# Mutating a nanobody against a halobacterial output domain

Our target is a halobacterial output domain-containing protein from Halobacteria.

Target sequence: MSTRIALDDWDRVVEELEAFGRGGEVTTDEDAVRLEFGNARVTVTRAGEVRTGMPLHDFEQTGEATLVLDHDAGELTVEGDDGEYTFRRPGG

Starting nanobody, numbered sequentially like the target: EVQLQASGGGLVQAGGSLRLSCAASRSIANALGNGWYRQAPGKQRELVASITRDGAELYPDSVKGRFAISRDNAENTVYLQMNSLKPEDTAVYYCNTAPNPGEGFWGQGTQVTVSS

Every structure and binding effect we discuss comes from computation, not measurement.

## D54E/L58F/E103R

D54E/L58F/E103R is predicted to disfavor binding relative to the starting nanobody, which remains our working design. In CDR2, Glu54 makes hydrogen bonds to target Asn39, which Asp54 only grazes. Nearby, Leu58 rests against target Thr52, Phe59, Tyr85 and Phe87; the larger Phe58 trades Phe87 for Met54 and His57. In CDR3, Arg103 finds no lasting partner. The nanobody's framework also loses contacts, Tyr37 its hydrogen bond to target His57 and Leu47 its packing on target Phe59. Perhaps the ring crowds its neighbors, but we cannot single out one mutation.

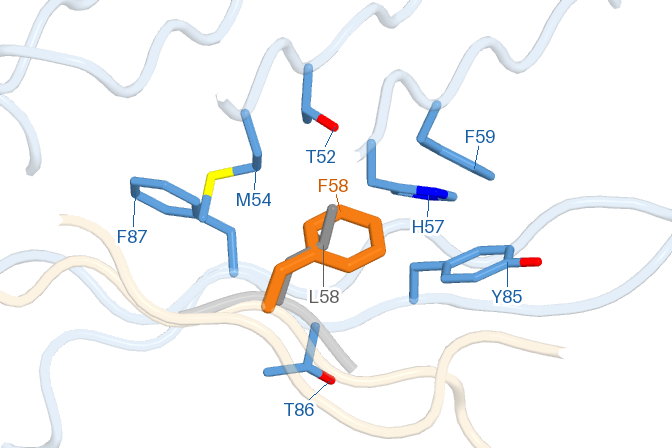
L58F among target Thr52, Met54, His57, Phe59, Tyr85 and Phe87, with the old side chain gray, the new one orange and the target's residues blue. The close-ups each come from a single predicted structure, whose polar contacts are dashed; only those that persist from model to model count as bonds in the text.

## A56T

With A56T in place, the binder is predicted to fall far short of the working design. Ala56, in CDR2, nestles against target Phe87 and Pro90. With threonine there, we get no reliable model of the complex, so we have no new contacts to inspect. A branched, polar side chain may simply not fit where a methyl group does.

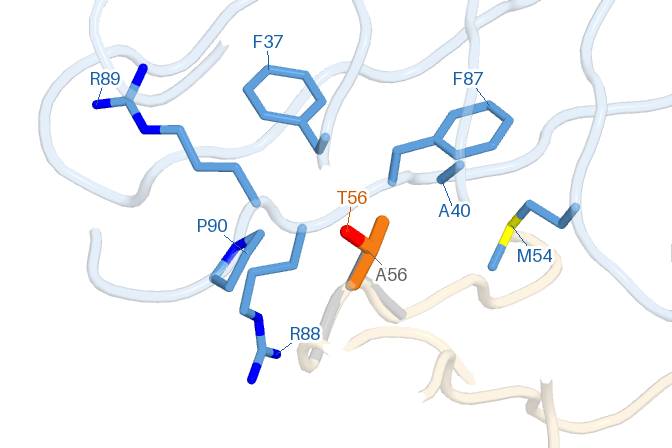
A56T beside target Phe87, Arg88 and Pro90.

## L32F/D54L/G102L

The L32F/D54L/G102L mutant's predicted affinity sinks far below that of the working design. Originally, Leu32 in CDR1 packs against target Asn39 and hydrogen-bonds to it through the backbone, Asp54 skims the same loop, and Gly102 in CDR3 has no regular contact. All three become larger and greasier, and no convincing bound arrangement emerges. We cannot tell which is responsible.

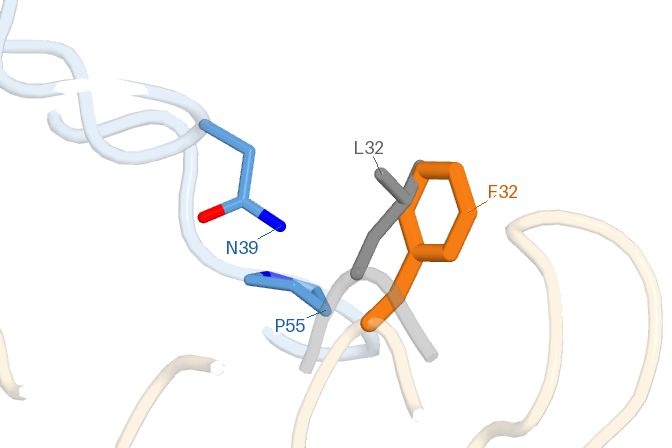
L32F near target Asn39 and Pro55.

## L58K

For L58K, the affinity forecast points sharply down. Remember that the binder's Leu58 lies among target Phe59, Tyr85 and Phe87. Lysine brings a charge to that aromatic patch, and the mutant cannot be placed on the target with confidence. The likely cost is burying a group that prefers water.

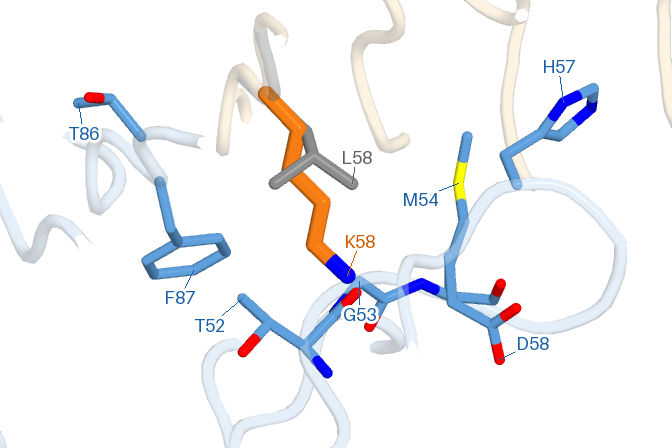
L58K, laid onto the earlier design's pose, near target Thr52, Met54, His57 and Phe87.

## T52Y

T52Y, within CDR2, is predicted to work against binding. The binder's Thr52 touches target Ala40 and Met54. Tyrosine keeps both and adds target Gly53, while binder Asp54 settles against target Gly38. Yet the hydrogen bond from binder Tyr37 to target His57 disappears. The ring may nudge the nanobody out of position, so extra contact need not mean a better fit.

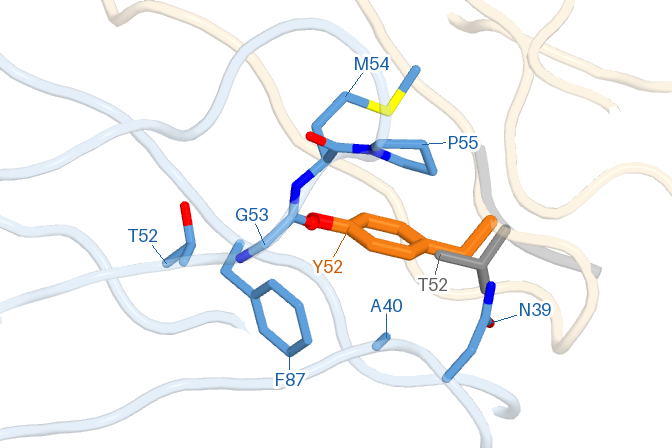
T52Y next to target Ala40, Gly53 and Met54.

## G33H/D54L/G102Y

Carrying G33H/D54L/G102Y, the binder is expected to underperform the working design by a wide margin. Gly33, in CDR1, only brushes target His57, and Asp54 and Gly102 contribute little direct contact. The mutant yields no trustworthy complex. Glycines can supply clearance or backbone freedom, which rings would take away, but the leucine at 54 is also a suspect.

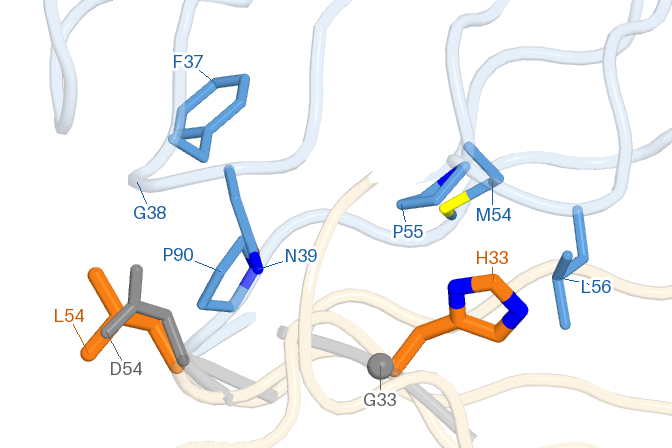
G33H and D54L, with target Phe37, Gly38, Asn39, Pro55 and Leu56.

## E57D

The E57D mutant's affinity probably drops below that of the working design. Glu57, in CDR2, pairs backbone to backbone with target Arg88, packs against it and forms a salt bridge with it. Aspartate keeps all of this, so the contacts do not explain the loss. Possibly the shorter side chain reaches the arginine less comfortably.

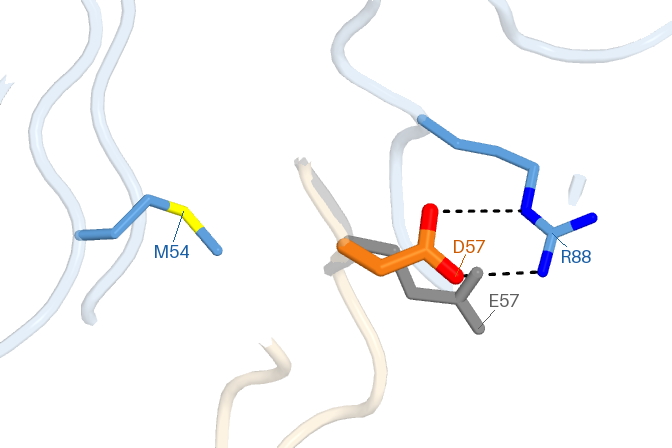
E57D with target Arg88 and Met54.

## D54E

For D54E alone, the predicted affinity goes sharply up, and this becomes our working design. Asp54 hovers at the edge of target Phe37, Gly38, Asn39 and Pro90. Glutamate packs against target Gly38 and Asn39 and hydrogen-bonds to both the backbone and the side chain of Asn39. The charge is unchanged, so the gain seems to come from the reach of one more methylene. Our first mutant includes this same mutation, which suggests that L58F, E103R or both mask its benefit there.

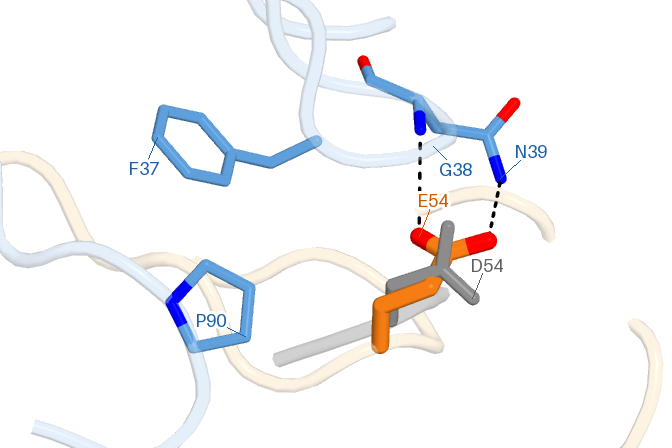
D54E beside target Phe37, Gly38, Asn39 and Pro90.

## A98G

A98G, within CDR3, is predicted to disfavor binding strongly. Ala98 sets its methyl group against target Leu56, and glycine leaves only a glancing touch. We lose a hydrophobic contact and may also loosen the loop, which could explain why so small a deletion costs so much.

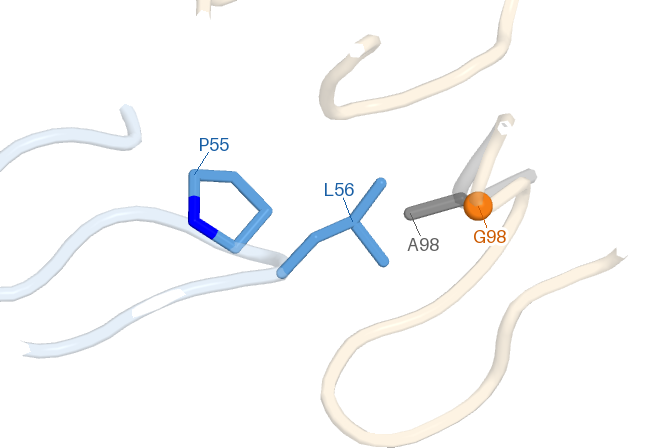
A98G near target Pro55 and Leu56.

## T52N/R53Y/E103I

With T52N/R53Y/E103I in place, the binder is predicted to trail the working design badly. Binder Thr52 now packs against target Asn39, Met54 and Pro55; asparagine keeps the Met54 packing and hydrogen-bonds to Asn39 and the backbone of Phe37. Tyr53 engages target Gly38 and Asn39, where Arg53 hardly reaches, and Ile103 stays peripheral. Meanwhile, binder Glu54 loses its bond to the Asn39 backbone, and binder Leu32 exchanges its packing for a backbone hydrogen bond to Asn39. The newcomers may be competing for a loop that is already well served.

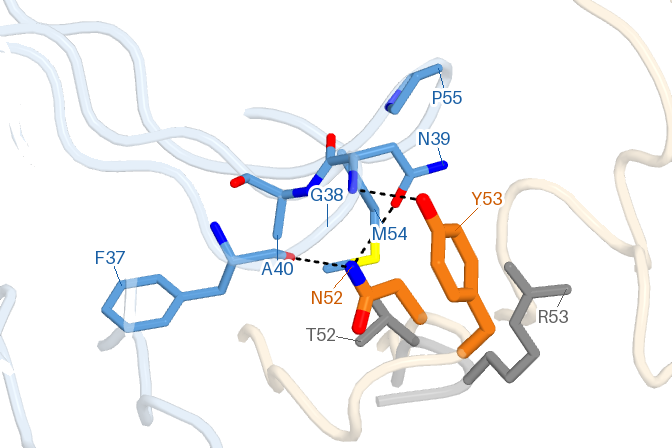
T52N and R53Y against target Phe37, Gly38, Asn39, Met54 and Pro55.

## E57V/L58M/T97I

The E57V/L58M/T97I mutant's affinity probably slips below that of the working design. Val57 retains the backbone pairing and packing with target Arg88 but cannot form a salt bridge. Met58 gives up leucine's contacts with target Thr52, Phe59 and Phe87 while picking up His57. Ile97, like the threonine it replaces, scarcely meets target Leu56. Binder Tyr59 also takes over from binder Lys64 at target Glu75 and Thr86. The missing salt bridges and the thinner aromatic packing are both plausible causes.

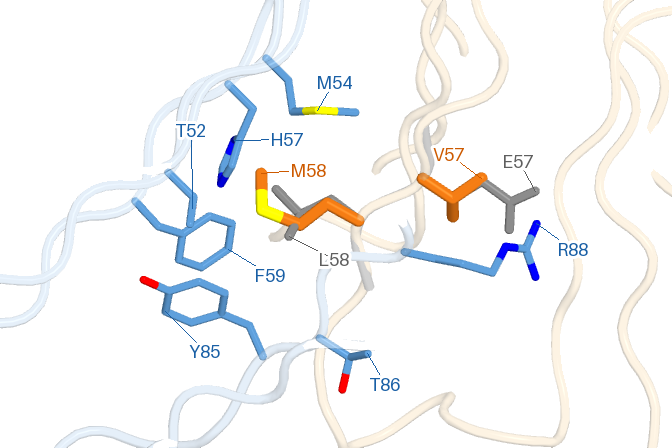
L58M and E57V, with target Met54, His57, Phe59, Tyr85 and Arg88.

## S50T/T52P/Y59T

For S50T/T52P/Y59T, the computed affinity heads steeply down. In the working design's CDR2, Ser50 lightly touches target Met54, Thr52 packs beside it, and Tyr59 pairs its backbone with target Thr86. No dependable complex is found for the mutant. Proline could distort the strand that leads into this loop, though it is not tested alone.

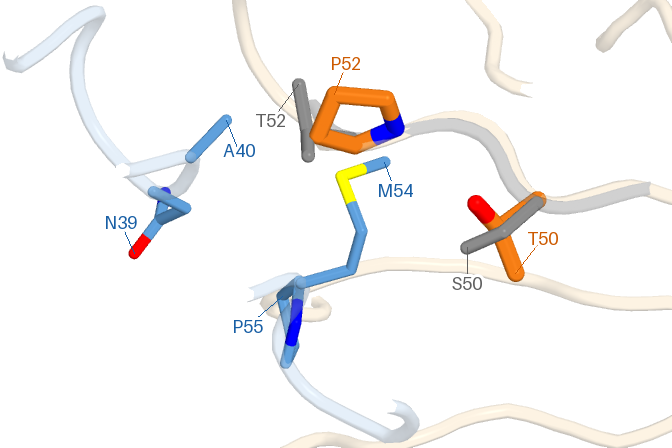
T52P and S50T, laid onto the earlier design's pose, near target Asn39, Ala40, Met54 and Pro55.

## P101R

P101R, within CDR3, is predicted to favor binding, and we carry it forward alongside D54E. Pro101 has no consistent partner. Arginine hydrogen-bonds to the backbones of target Asn39 and Met54 and packs against Arg41 and Pro55. Its neighbor, binder Gly102, gains a backbone bond to target Pro55, and binder Thr52 picks up Ala40, though binder Leu58 lets go of Phe87. The gains apparently outweigh both that loss and the like charge of target Arg41.

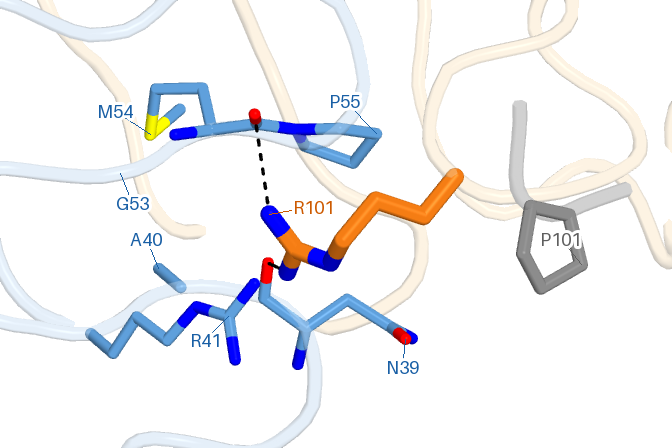
P101R among target Asn39, Arg41, Met54 and Pro55.

## R53L/N96M/R101I

With R53L/N96M/R101I, the binder is expected to do far worse than the working design. Leu53 remains marginal at target Asn39, and Met96 packs on target Leu56 just as Asn96 does. The conspicuous change is at 101, where isoleucine keeps none of arginine's contacts and the bond from binder Gly102 to target Pro55 goes too. That fits a need for a long hydrogen-bond donor, although the other mutations may contribute.

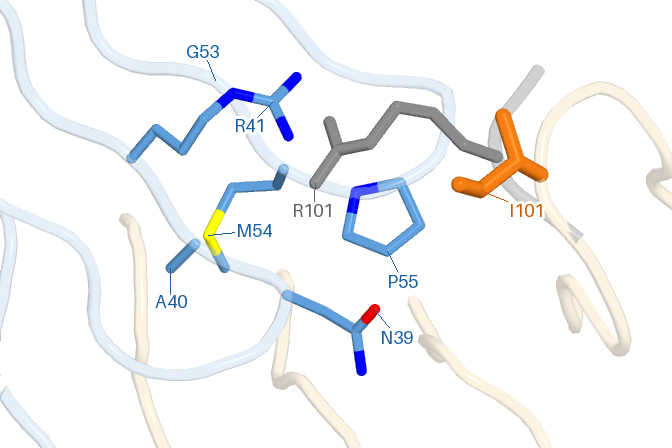
R101I near target Asn39, Arg41, Met54 and Pro55.

## L58I/P99V/G102A

The L58I/P99V/G102A mutant's affinity probably rises above that of the working design, and we keep all three mutations. Ile58 holds leucine's contacts and recovers target Phe87. Val99, like the proline before it, has no stable contact. Ala102 loses the backbone bond to target Pro55, while binder Arg101 gives up target Met54 and Pro55 and pairs its backbone with Leu56. Binder Asn96 stops packing on that leucine. Better filling of the aromatic patch or a reseated CDR3 could explain the gain, and we cannot separate them.

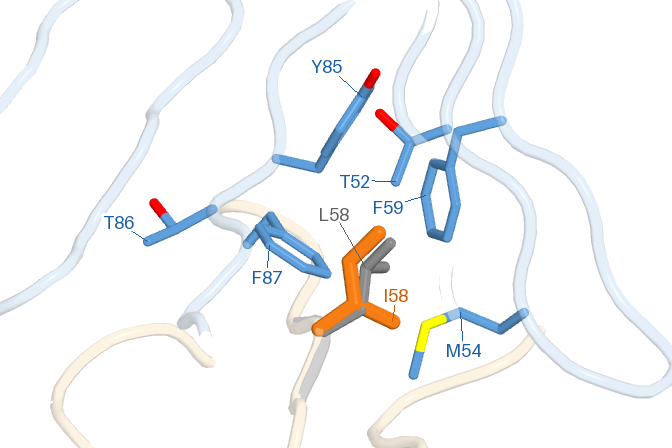
L58I against target Thr52, Met54, Phe59, Tyr85 and Phe87.

## G33Y

For G33Y, the affinity prediction falls steeply. The binder's Gly33 now just skirts target Pro55, and with tyrosine no credible bound model appears. The earlier mutant with histidine here behaves the same way. We can infer that this position has little room for a ring, or needs glycine's flexibility.

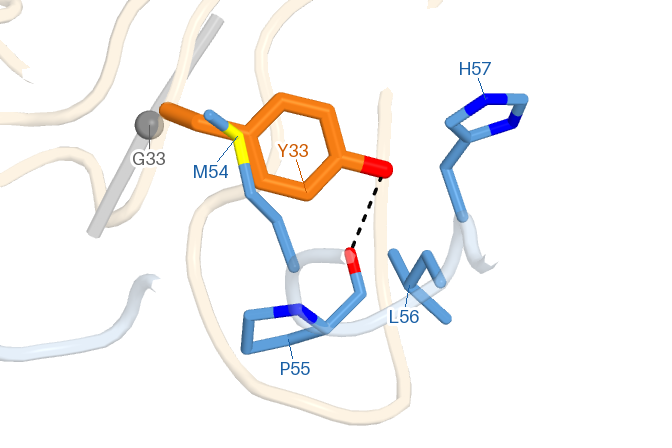
G33Y beside target Met54, Pro55, Leu56 and His57.

## S50T

S50T, within CDR2, has a neutral predicted influence on binding, so we keep the serine. Either side chain packs against target Met54, and binder Ala98 gains a contact with target Pro55 to no evident benefit. The added methyl seems tolerated, which points toward T52P or Y59T as the trouble in the earlier triple mutant.

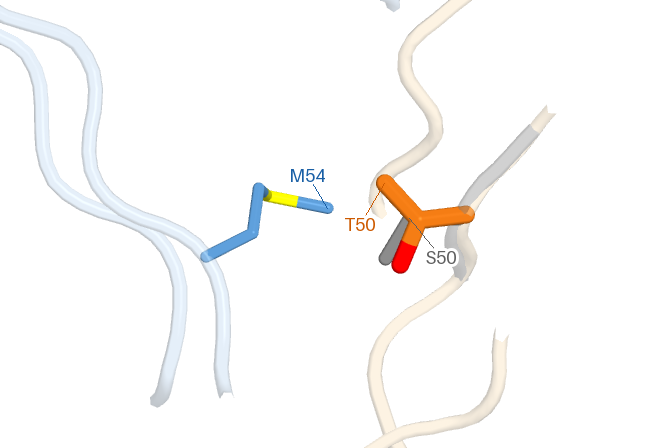
S50T next to target Met54.

## What this target wants from a binder

Our best design carries D54E/L58I/P99V/P101R/G102A and is predicted to bind far better than the starting nanobody.

Final sequence: EVQLQASGGGLVQAGGSLRLSCAASRSIANALGNGWYRQAPGKQRELVASITREGAEIYPDSVKGRFAISRDNAENTVYLQMNSLKPEDTAVYYCNTAVNRAEGFWGQGTQVTVSS

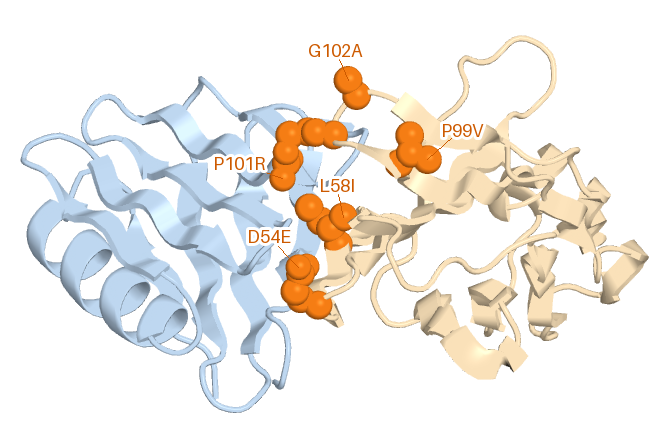
The whole final complex, with the target pale blue, the binder pale orange and the side chains that differ from the start as orange spheres.

The predictions favor a binder that engages the target's Gly38–Asn39 loop with long polar side chains. Glutamate at binder position 54 gives the clearest gain, and arginine at 101 adds another by reaching the Asn39 backbone. Binder Leu32 and Thr52 pack alongside.

They also favor a CDR2 that follows the target strand running from Glu84 to Arg88. Binder Glu57, Tyr59 and framework Asp61 supply backbone hydrogen bonds, and glutamate is the preferred partner for target Arg88. Position 58 appears to want a branched aliphatic side chain, leucine or isoleucine, for the patch around target Phe59, Tyr85 and Phe87. Lysine fares very poorly there, and phenylalanine and methionine appear only in mutants that lose ground.

Elsewhere the models prefer small residues in the binder: glycine at 33, serine or threonine at 50, threonine at 52, and alanine at 56 and 98, against target Phe87 and Leu56 respectively. They advise against rings at 33 or 52, branching at 56, shortening Glu57, removing the methyl at 98, and exchanging the polar reach at 54 or 101 for a hydrophobic side chain, though that last warning rests on combined mutations.